# Mutating a minibinder against a phage major tail protein

The target is the phage major tail protein, TP901-1 family, from Bacillales.

Target sequence: MQSGKNTILLVQPIDATIGDDGLLVANLTENSYSIENEIIDEMTKMGRIVEYGENSESFELTAYGKQKDPGQMAVLNAIKQKKKLKVWEVDLQKNENAAYDATFAICIVESAETSSPTDGFKEVSATLQVTGSSVEGELTELPATATEAPYAFETPGQTGSPVTP

Starting binder sequence: SNLMERVRRLYDAIMAIVRELLAVGIPEIYRRAENIKMESKWYYERAVKRGGKDAEQAERELREQLEVAREMLAAL

Predicted complex (target, then binder):
Amino acid sequence: MQSGKNTILLVQPIDATIGDDGLLVANLTENSYSIENEIIDEMTKMGRIVEYGENSESFELTAYGKQKDPGQMAVLNAIKQKKKLKVWEVDLQKNENAAYDATFAICIVESAETSSPTDGFKEVSATLQVTGSSVEGELTELPATATEAPYAFETPGQTGSPVTP
Amino acid sequence: SNLMERVRRLYDAIMAIVRELLAVGIPEIYRRAENIKMESKWYYERAVKRGGKDAEQAERELREQLEVAREMLAAL
Repeated sequence: MQSGKNTILLVQPIDATIGDDGLLVANLTENSYSIENEIIDEMTKMGRIVEYGENSESFELTAYGKQKDPGQMAVLNAIKQKKKLKVWEVDLQKNENAAYDATFAICIVESAETSSPTDGFKEVSATLQVTGSSVEGELTELPATATEAPYAFETPGQTGSPVTP
Repeated sequence: SNLMERVRRLYDAIMAIVRELLAVGIPEIYRRAENIKMESKWYYERAVKRGGKDAEQAERELREQLEVAREMLAAL
């Protein structure tokens, strides 16, 4: 019996139609978000100065390959075409407002790898670098593909009308 | 200053329409409005933080976001 993070990634190309749903990255086995500060650390005649610099944010993903999966293809196509990628990281555990916490960023795919071991599953992995900073928000409704995923047991279903602001 | 003022006005206009779209209670409209809200927020916050070319990009992108939001509202 497992209890753990129910996080999914939705992606789409930067030039996708505004407002369209993100594409689920299928068969996600691991994902991570990291943030690192580029500390300003200078030695001066007045002493050492240590201050916060700019933040760098990134996402990493690993998934078992799925033939013609729109989400996996969007990631691979982005780096091949040198295009930016819209990324939502969504926590499927609903919050106190009965909504899903989400982080949105426009990313550059720094690296992507596919492997085809002779005695194992095909794998896809990628590192996504955030341009600028990510923003946080809530999503009340998710695309049907996200609610039909293998971990739907821990995923709240899409129900009822959206929350009115 | 004039550029950032235009960017802010575009963002405020988008948020006002998003608020109306979210009140409609139709799941597909709600999803699209929330996507517009998050993407618009990204462009706006980047423009505020960095200015310059990022604010110029935000003005262009937010105009497109606003047009889509207006079309969605008008279709109701």

Every structure and every verdict on binding here is a computed prediction, not a measurement.

## Mutant 1

Q: With the starting binder as the template, what does E39Y do?

A: The mutant is a far poorer predicted binder. In the template, Glu39 on helix 2 lies against the target's Lys86 and Phe104, forming a salt bridge with the lysine. Tyrosine is bulkier and neutral, so lost charge pairing is a likely cause, though the mutant cannot be placed reliably on the target.

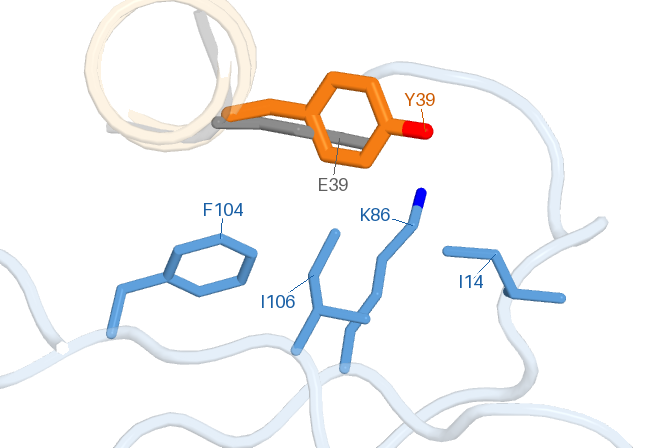
E39Y overlaid on the template's pose, with the old side chain gray, the new one orange and target residues, including Lys86 and Phe104, blue. Here and below, any dashes link polar atoms that lie close in one sampled model; the text goes by what most predictions agree on, which may be fewer bonds.

## Mutant 2

Q: How does R31M, also on helix 2, fare?

A: The predicted effect is strongly negative. The binder's Arg31 pairs with target Asp21 and rests against Glu141 and Leu142. Methionine keeps a long, flexible chain but drops the charge, and no dependable binding mode emerges. Length alone appears insufficient.

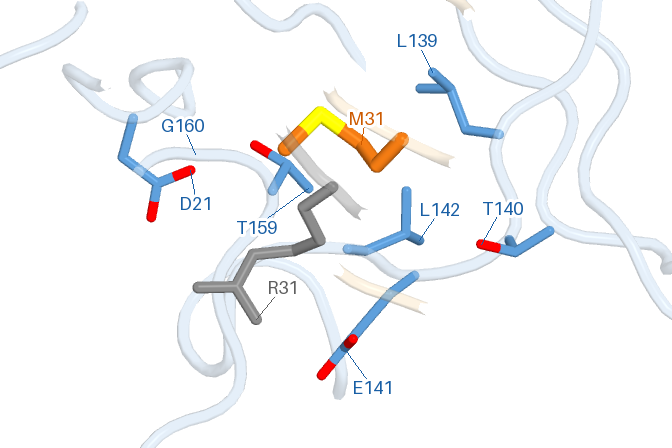
R31M near target Asp21, Glu141 and Leu142.

## Mutant 3

Q: What happens with R31H+E34R?

A: This mutant is far inferior by the score. The binder's Glu34, on helix 2, touches target Leu139 and hydrogen-bonds to Thr140 through both its backbone and side chain. Arginine reverses that residue's charge, while histidine at 31 probably gives up the salt bridge. The new contacts are uncertain, and neither mutation can be blamed alone.

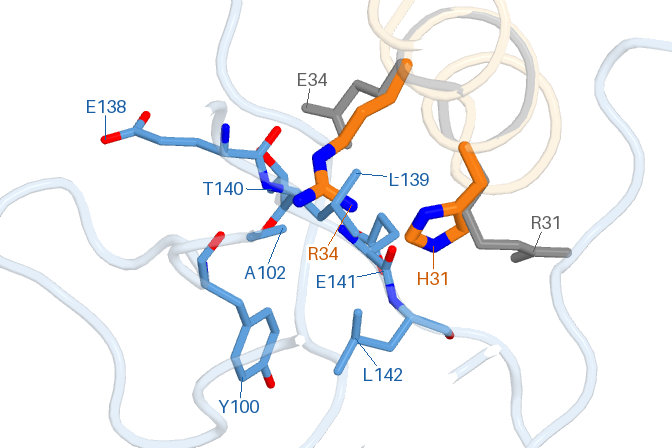
R31H+E34R overlaid on the template's pose, near target Leu139, Thr140 and Glu141.

## Mutant 4

Q: How does I36E+E64L compare with the template?

A: It is a much poorer predicted binder, with no trustworthy placement. Ile36 on helix 2 covers target Ile18 and Gly19, whereas Glu64 on helix 3 only grazes Ile18. Putting a charge against this nonpolar patch is plausibly costly, but the mutations are not tested separately.

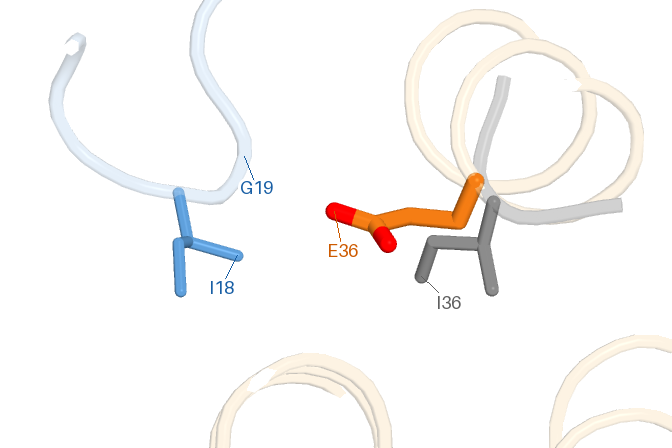
I36E beside target Ile18 and Gly19.

## Mutant 5

Q: What is the effect of R31N?

A: The predicted effect is large and negative. Asparagine is polar, but shorter than arginine and neutral, so it cannot form the salt bridge to target Asp21. Although the complex is too uncertain to inspect, the result suggests that polarity is no substitute for charge and reach.

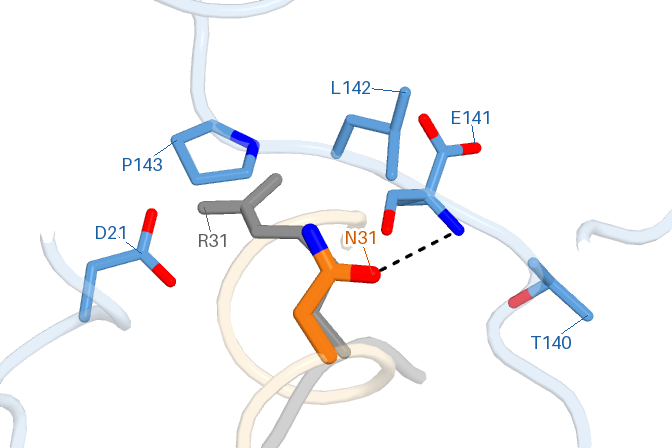
R31N near target Asp21, Glu141 and Leu142.

## Mutant 6

Q: What does M38S do in the middle of helix 2?

A: It makes a far poorer predicted binder. The binder's Met38 nestles among target Ala102, Phe104, Gly137 and Leu139, a hydrophobic surface formed by strands. Small, polar serine would presumably leave that space unfilled, and the mutant finds no convincing fit.

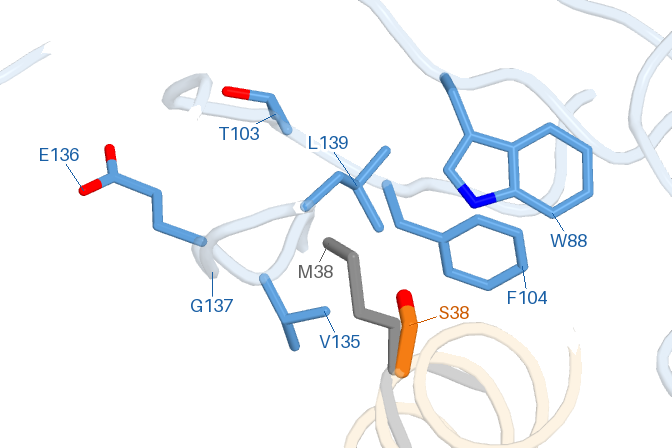
M38S overlaid on the template's pose, near target Phe104, Gly137 and Leu139.

## Mutant 7

Q: How does M38I fare?

A: By the score it is far inferior, and its position on the target is unresolved. Isoleucine is hydrophobic, but shorter than methionine and branched near the backbone. Taken with serine, this suggests that the surface around target Phe104 selects for reach and shape as well as hydrophobicity.

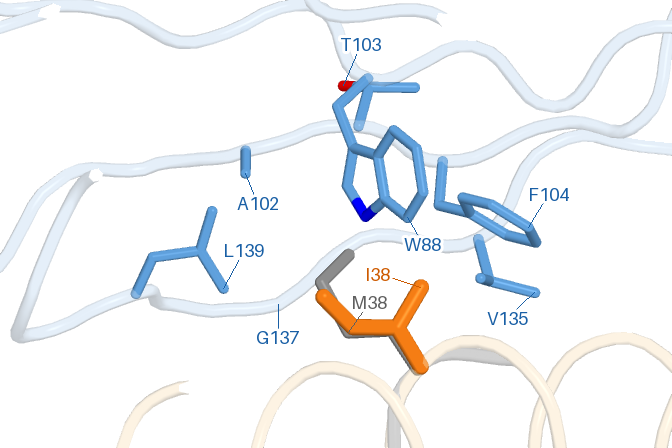
M38I overlaid on the template's pose, near target Ala102, Phe104 and Leu139.

## Mutant 8

Q: What follows from R31A+E64Q?

A: A strongly negative predicted effect follows, with no reliable complex. Alanine removes the charged group that meets target Asp21, while glutamine neutralizes a binder residue at the fringe of target Ile18. The single mutations at 31 make losing arginine the likelier cause, though this pair does not isolate it.

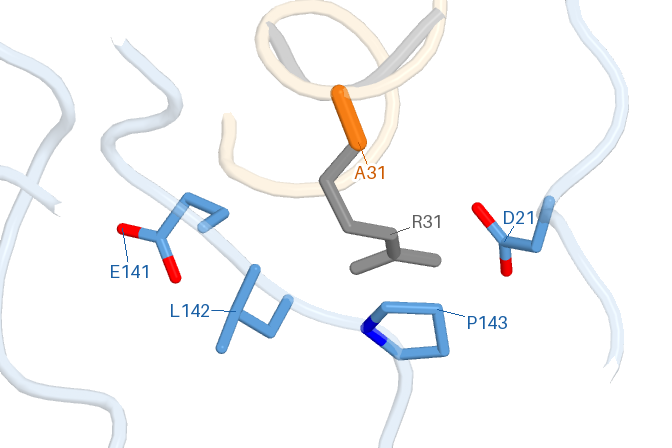
R31A overlaid on the template's pose, near target Asp21, Glu141 and Leu142.

## Mutant 9

Q: What does E34F do?

A: The mutant is far inferior by the score, and its contacts cannot be assigned. Phenylalanine could in principle lie against target Leu139, but its ring cannot replace glutamate's hydrogen bonds to Thr140. This site seems to need a hydrogen-bond acceptor.

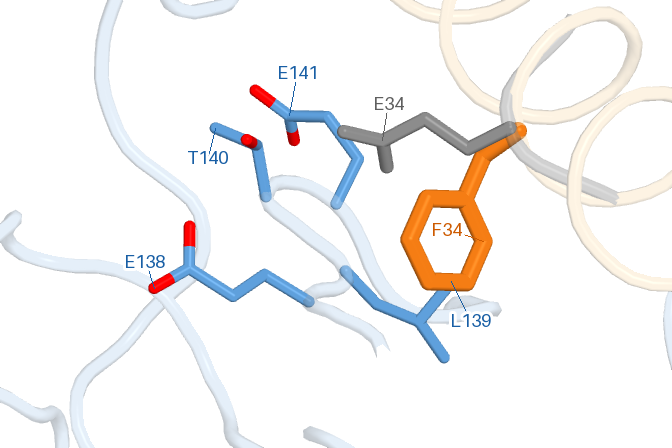
E34F overlaid on the template's pose, beside target Leu139 and Thr140.

## Mutant 10

Q: How does N35G+I36M compare?

A: It is a much poorer predicted binder and has no well-defined docking. The binder's Asn35 hydrogen-bonds to the backbone of target Gly19 and Asp20, and Ile36 leans on the same loop. Glycine removes the amide and may loosen helix 2, while methionine reshapes the neighboring contact. Either change could be responsible.

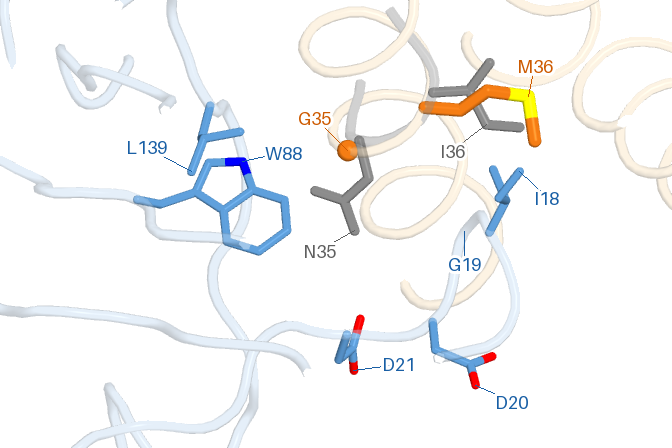
N35G+I36M near target Ile18, Gly19 and Asp20.

## Mutant 11

Q: What is the effect of L22I+E34K?

A: The predicted effect is strongly negative, so the starting binder remains the template. Leu22 on helix 1 has no lasting target contact, whereas lysine at 34 cannot accept hydrogen bonds from target Thr140 as glutamate does. That explanation fits the other mutations at 34, but the complex is uncertain and L22I may contribute.

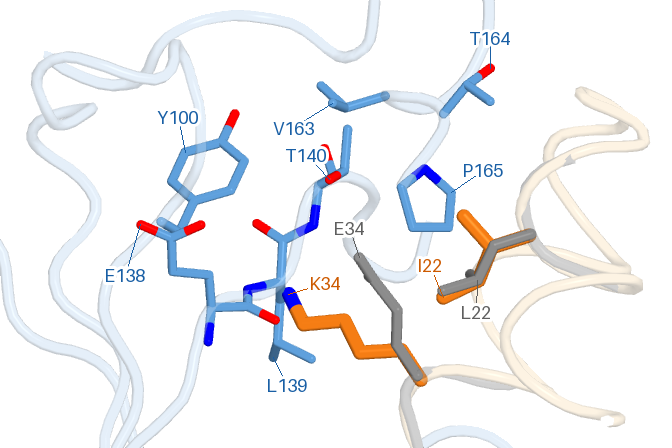
L22I+E34K overlaid on the template's pose, with target Glu138, Leu139 and Thr140.

## Mutant 12

Q: What does K41Q do on helix 2?

A: It gives a better predicted binder, which becomes the template. The binder's Lys41 touches target Val135 and hydrogen-bonds to the backbone of Glu136. Glutamine keeps the Val135 contact but loses the hydrogen bond, so the contacts do not explain the gain.

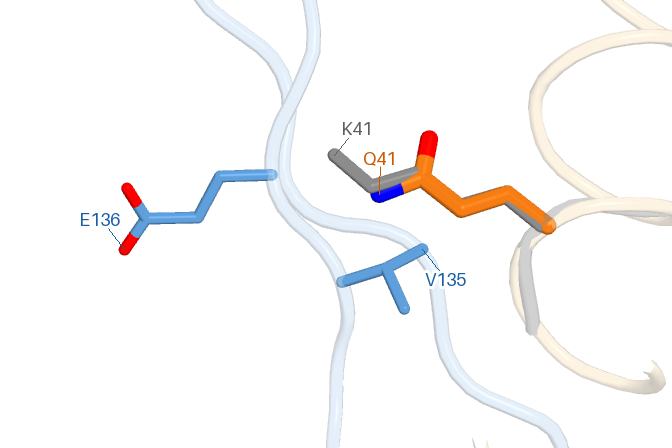
K41Q beside target Val135 and Glu136.

## Mutant 13

Q: How does Q65Y, on helix 3, fare?

A: It is superior by the score and is carried forward with K41Q. Like glutamine, Tyr65 rests on target Ile18, but it also hydrogen-bonds to Lys86. A ring tipped with a hydroxyl plausibly suits these nonpolar and charged neighbors. Elsewhere, binder Glu39 now meets target Trp88, and binder Arg46 touches and hydrogen-bonds to target Thr131.

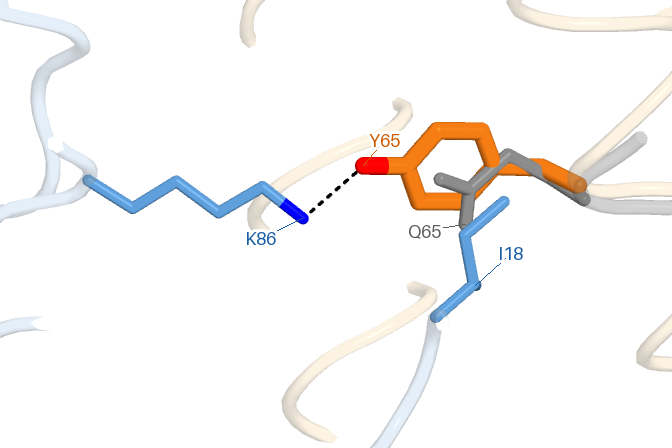
Q65Y with target Ile18 and Lys86.

## Mutant 14

Q: What happens with Q41K+R46N?

A: The predicted effect is strongly positive, and this mutant becomes the template. The restored Lys41 regains its hydrogen bond to the backbone of target Glu136. Farther along helix 2, Arg46 contacts target Thr131 and Gly132 but sits near the like charge of Lys84. Asn46 gives up Thr131, keeps Gly132 and hydrogen-bonds to the Ser133 backbone.

Binder Asn35 also gains a hydrogen bond to target Asp21, and Met38 gains contact with target Gly137 and Glu138, while binder Trp42 leaves Thr131. Relief of repulsion at 46 is a plausible reason, especially as lysine at 41 scores below glutamine in mutant 12, but neither mutation is tested alone on this template.

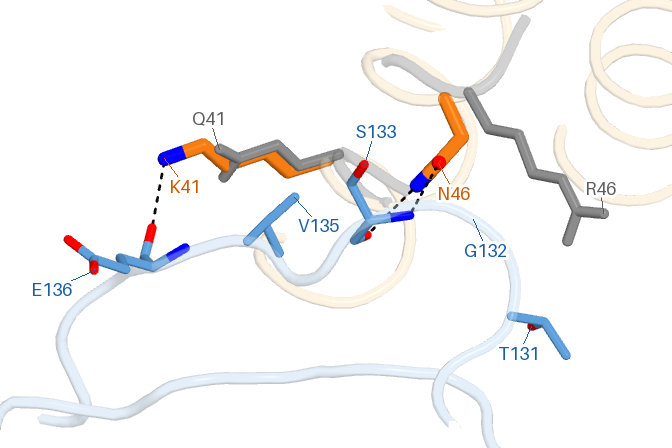
Q41K+R46N with target Thr131, Gly132, Ser133, Val135 and Glu136.

## Mutant 15

Q: What does Y30F do near the start of helix 2?

A: The predicted effect is about neutral, and the template keeps tyrosine. The binder's Tyr30 lies against target Thr140 and Glu141, while phenylalanine retains only Thr140. The hydroxyl and the Glu141 contact appear to add little.

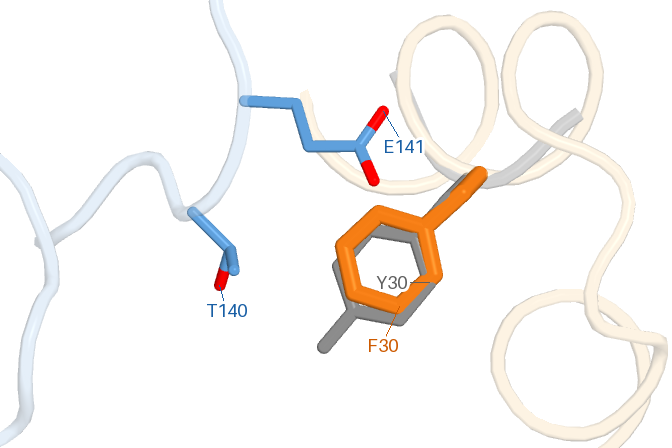
Y30F beside target Thr140 and Glu141.

## Mutant 16

Q: How does Y65R compare?

A: It is roughly level by the score, so Tyr65 stays. Arginine still covers target Ile18, but trades the hydrogen bond to Lys86 for a like charge close to it. Binder Asn35 loses its bond to target Asp21, and Glu39 its contact with target Trp88. The contacts do not explain why these losses cost so little.

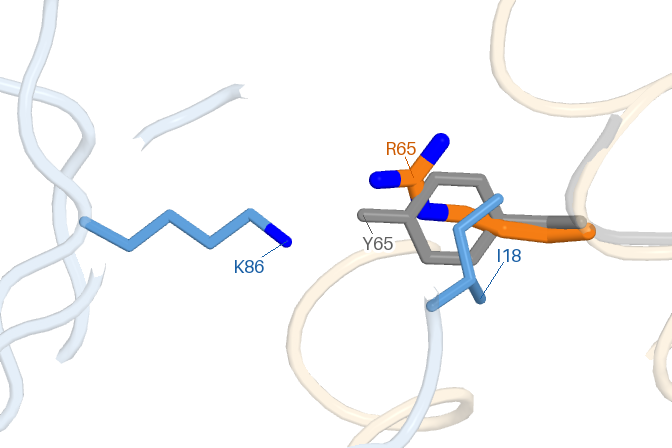
Y65R with target Ile18 and Lys86.

## Mutant 17

Q: What is the effect of W42Y on helix 2?

A: The mutant is a comparable predicted binder, and the template is unchanged. Both rings lie against target Phe104, Ile106 and Val135. Tryptophan also touches Ser134 and hydrogen-bonds to the Ser133 backbone, whereas tyrosine touches Ala105 and bonds to the backbone and side chain of Thr131. The exchanged contacts may roughly balance.

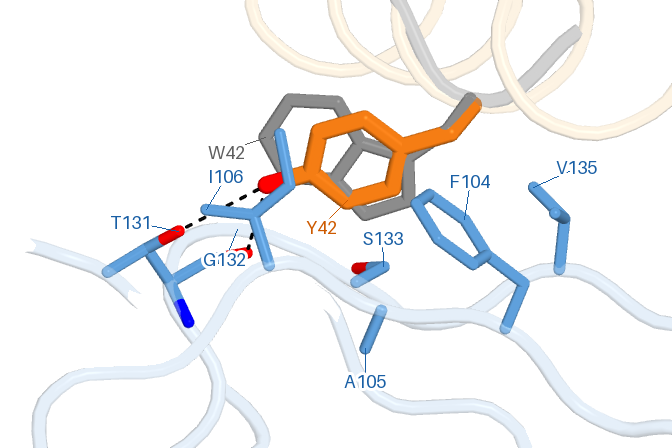
W42Y among target Phe104, Ile106, Thr131, Ser133 and Val135.

## The best design and what the target wants

The best design is mutant 14, a far better predicted binder than the start, from which it differs by R46N+Q65Y.

Final binder sequence: SNLMERVRRLYDAIMAIVRELLAVGIPEIYRRAENIKMESKWYYENAVKRGGKDAEQAERELREYLEVAREMLAAL

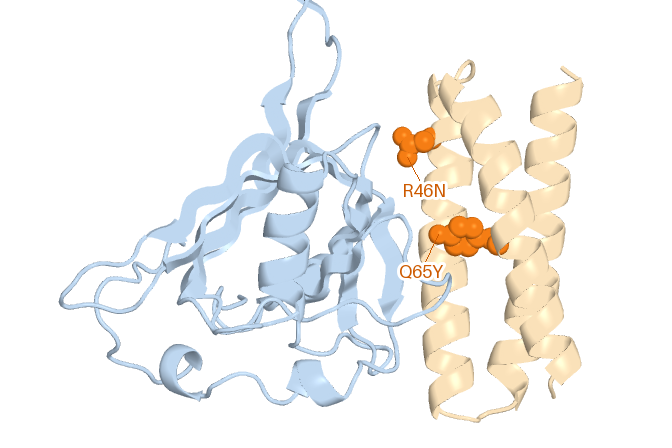
The final complex, with the target pale blue, the binder pale orange and the side chains changed by R46N+Q65Y as orange spheres.

The predictions favor an interface carried by helix 2. Its polar anchors are Arg31 opposite target Asp21, Glu39 opposite target Lys86, and Glu34 accepting hydrogen bonds from target Thr140. The hydrophobic surface around target Phe104 is best served by long, unbranched methionine at 38 and a hydrogen-bonding aromatic, tryptophan or tyrosine, at 42. Binder Asn35 and Ile36 seem worth keeping against the target's Ile18 loop, though that evidence comes from paired mutations.

At the edges, the predictions favor neutral Asn46 together with Lys41, and tyrosine over glutamine at 65, where arginine does about as well as tyrosine. Position 30 accepts tyrosine or phenylalanine. They disfavor removing the charges at 31, 34 and 39 or shortening the side chain at 38, and probably also an acid at 36 or a positive charge near target Lys84.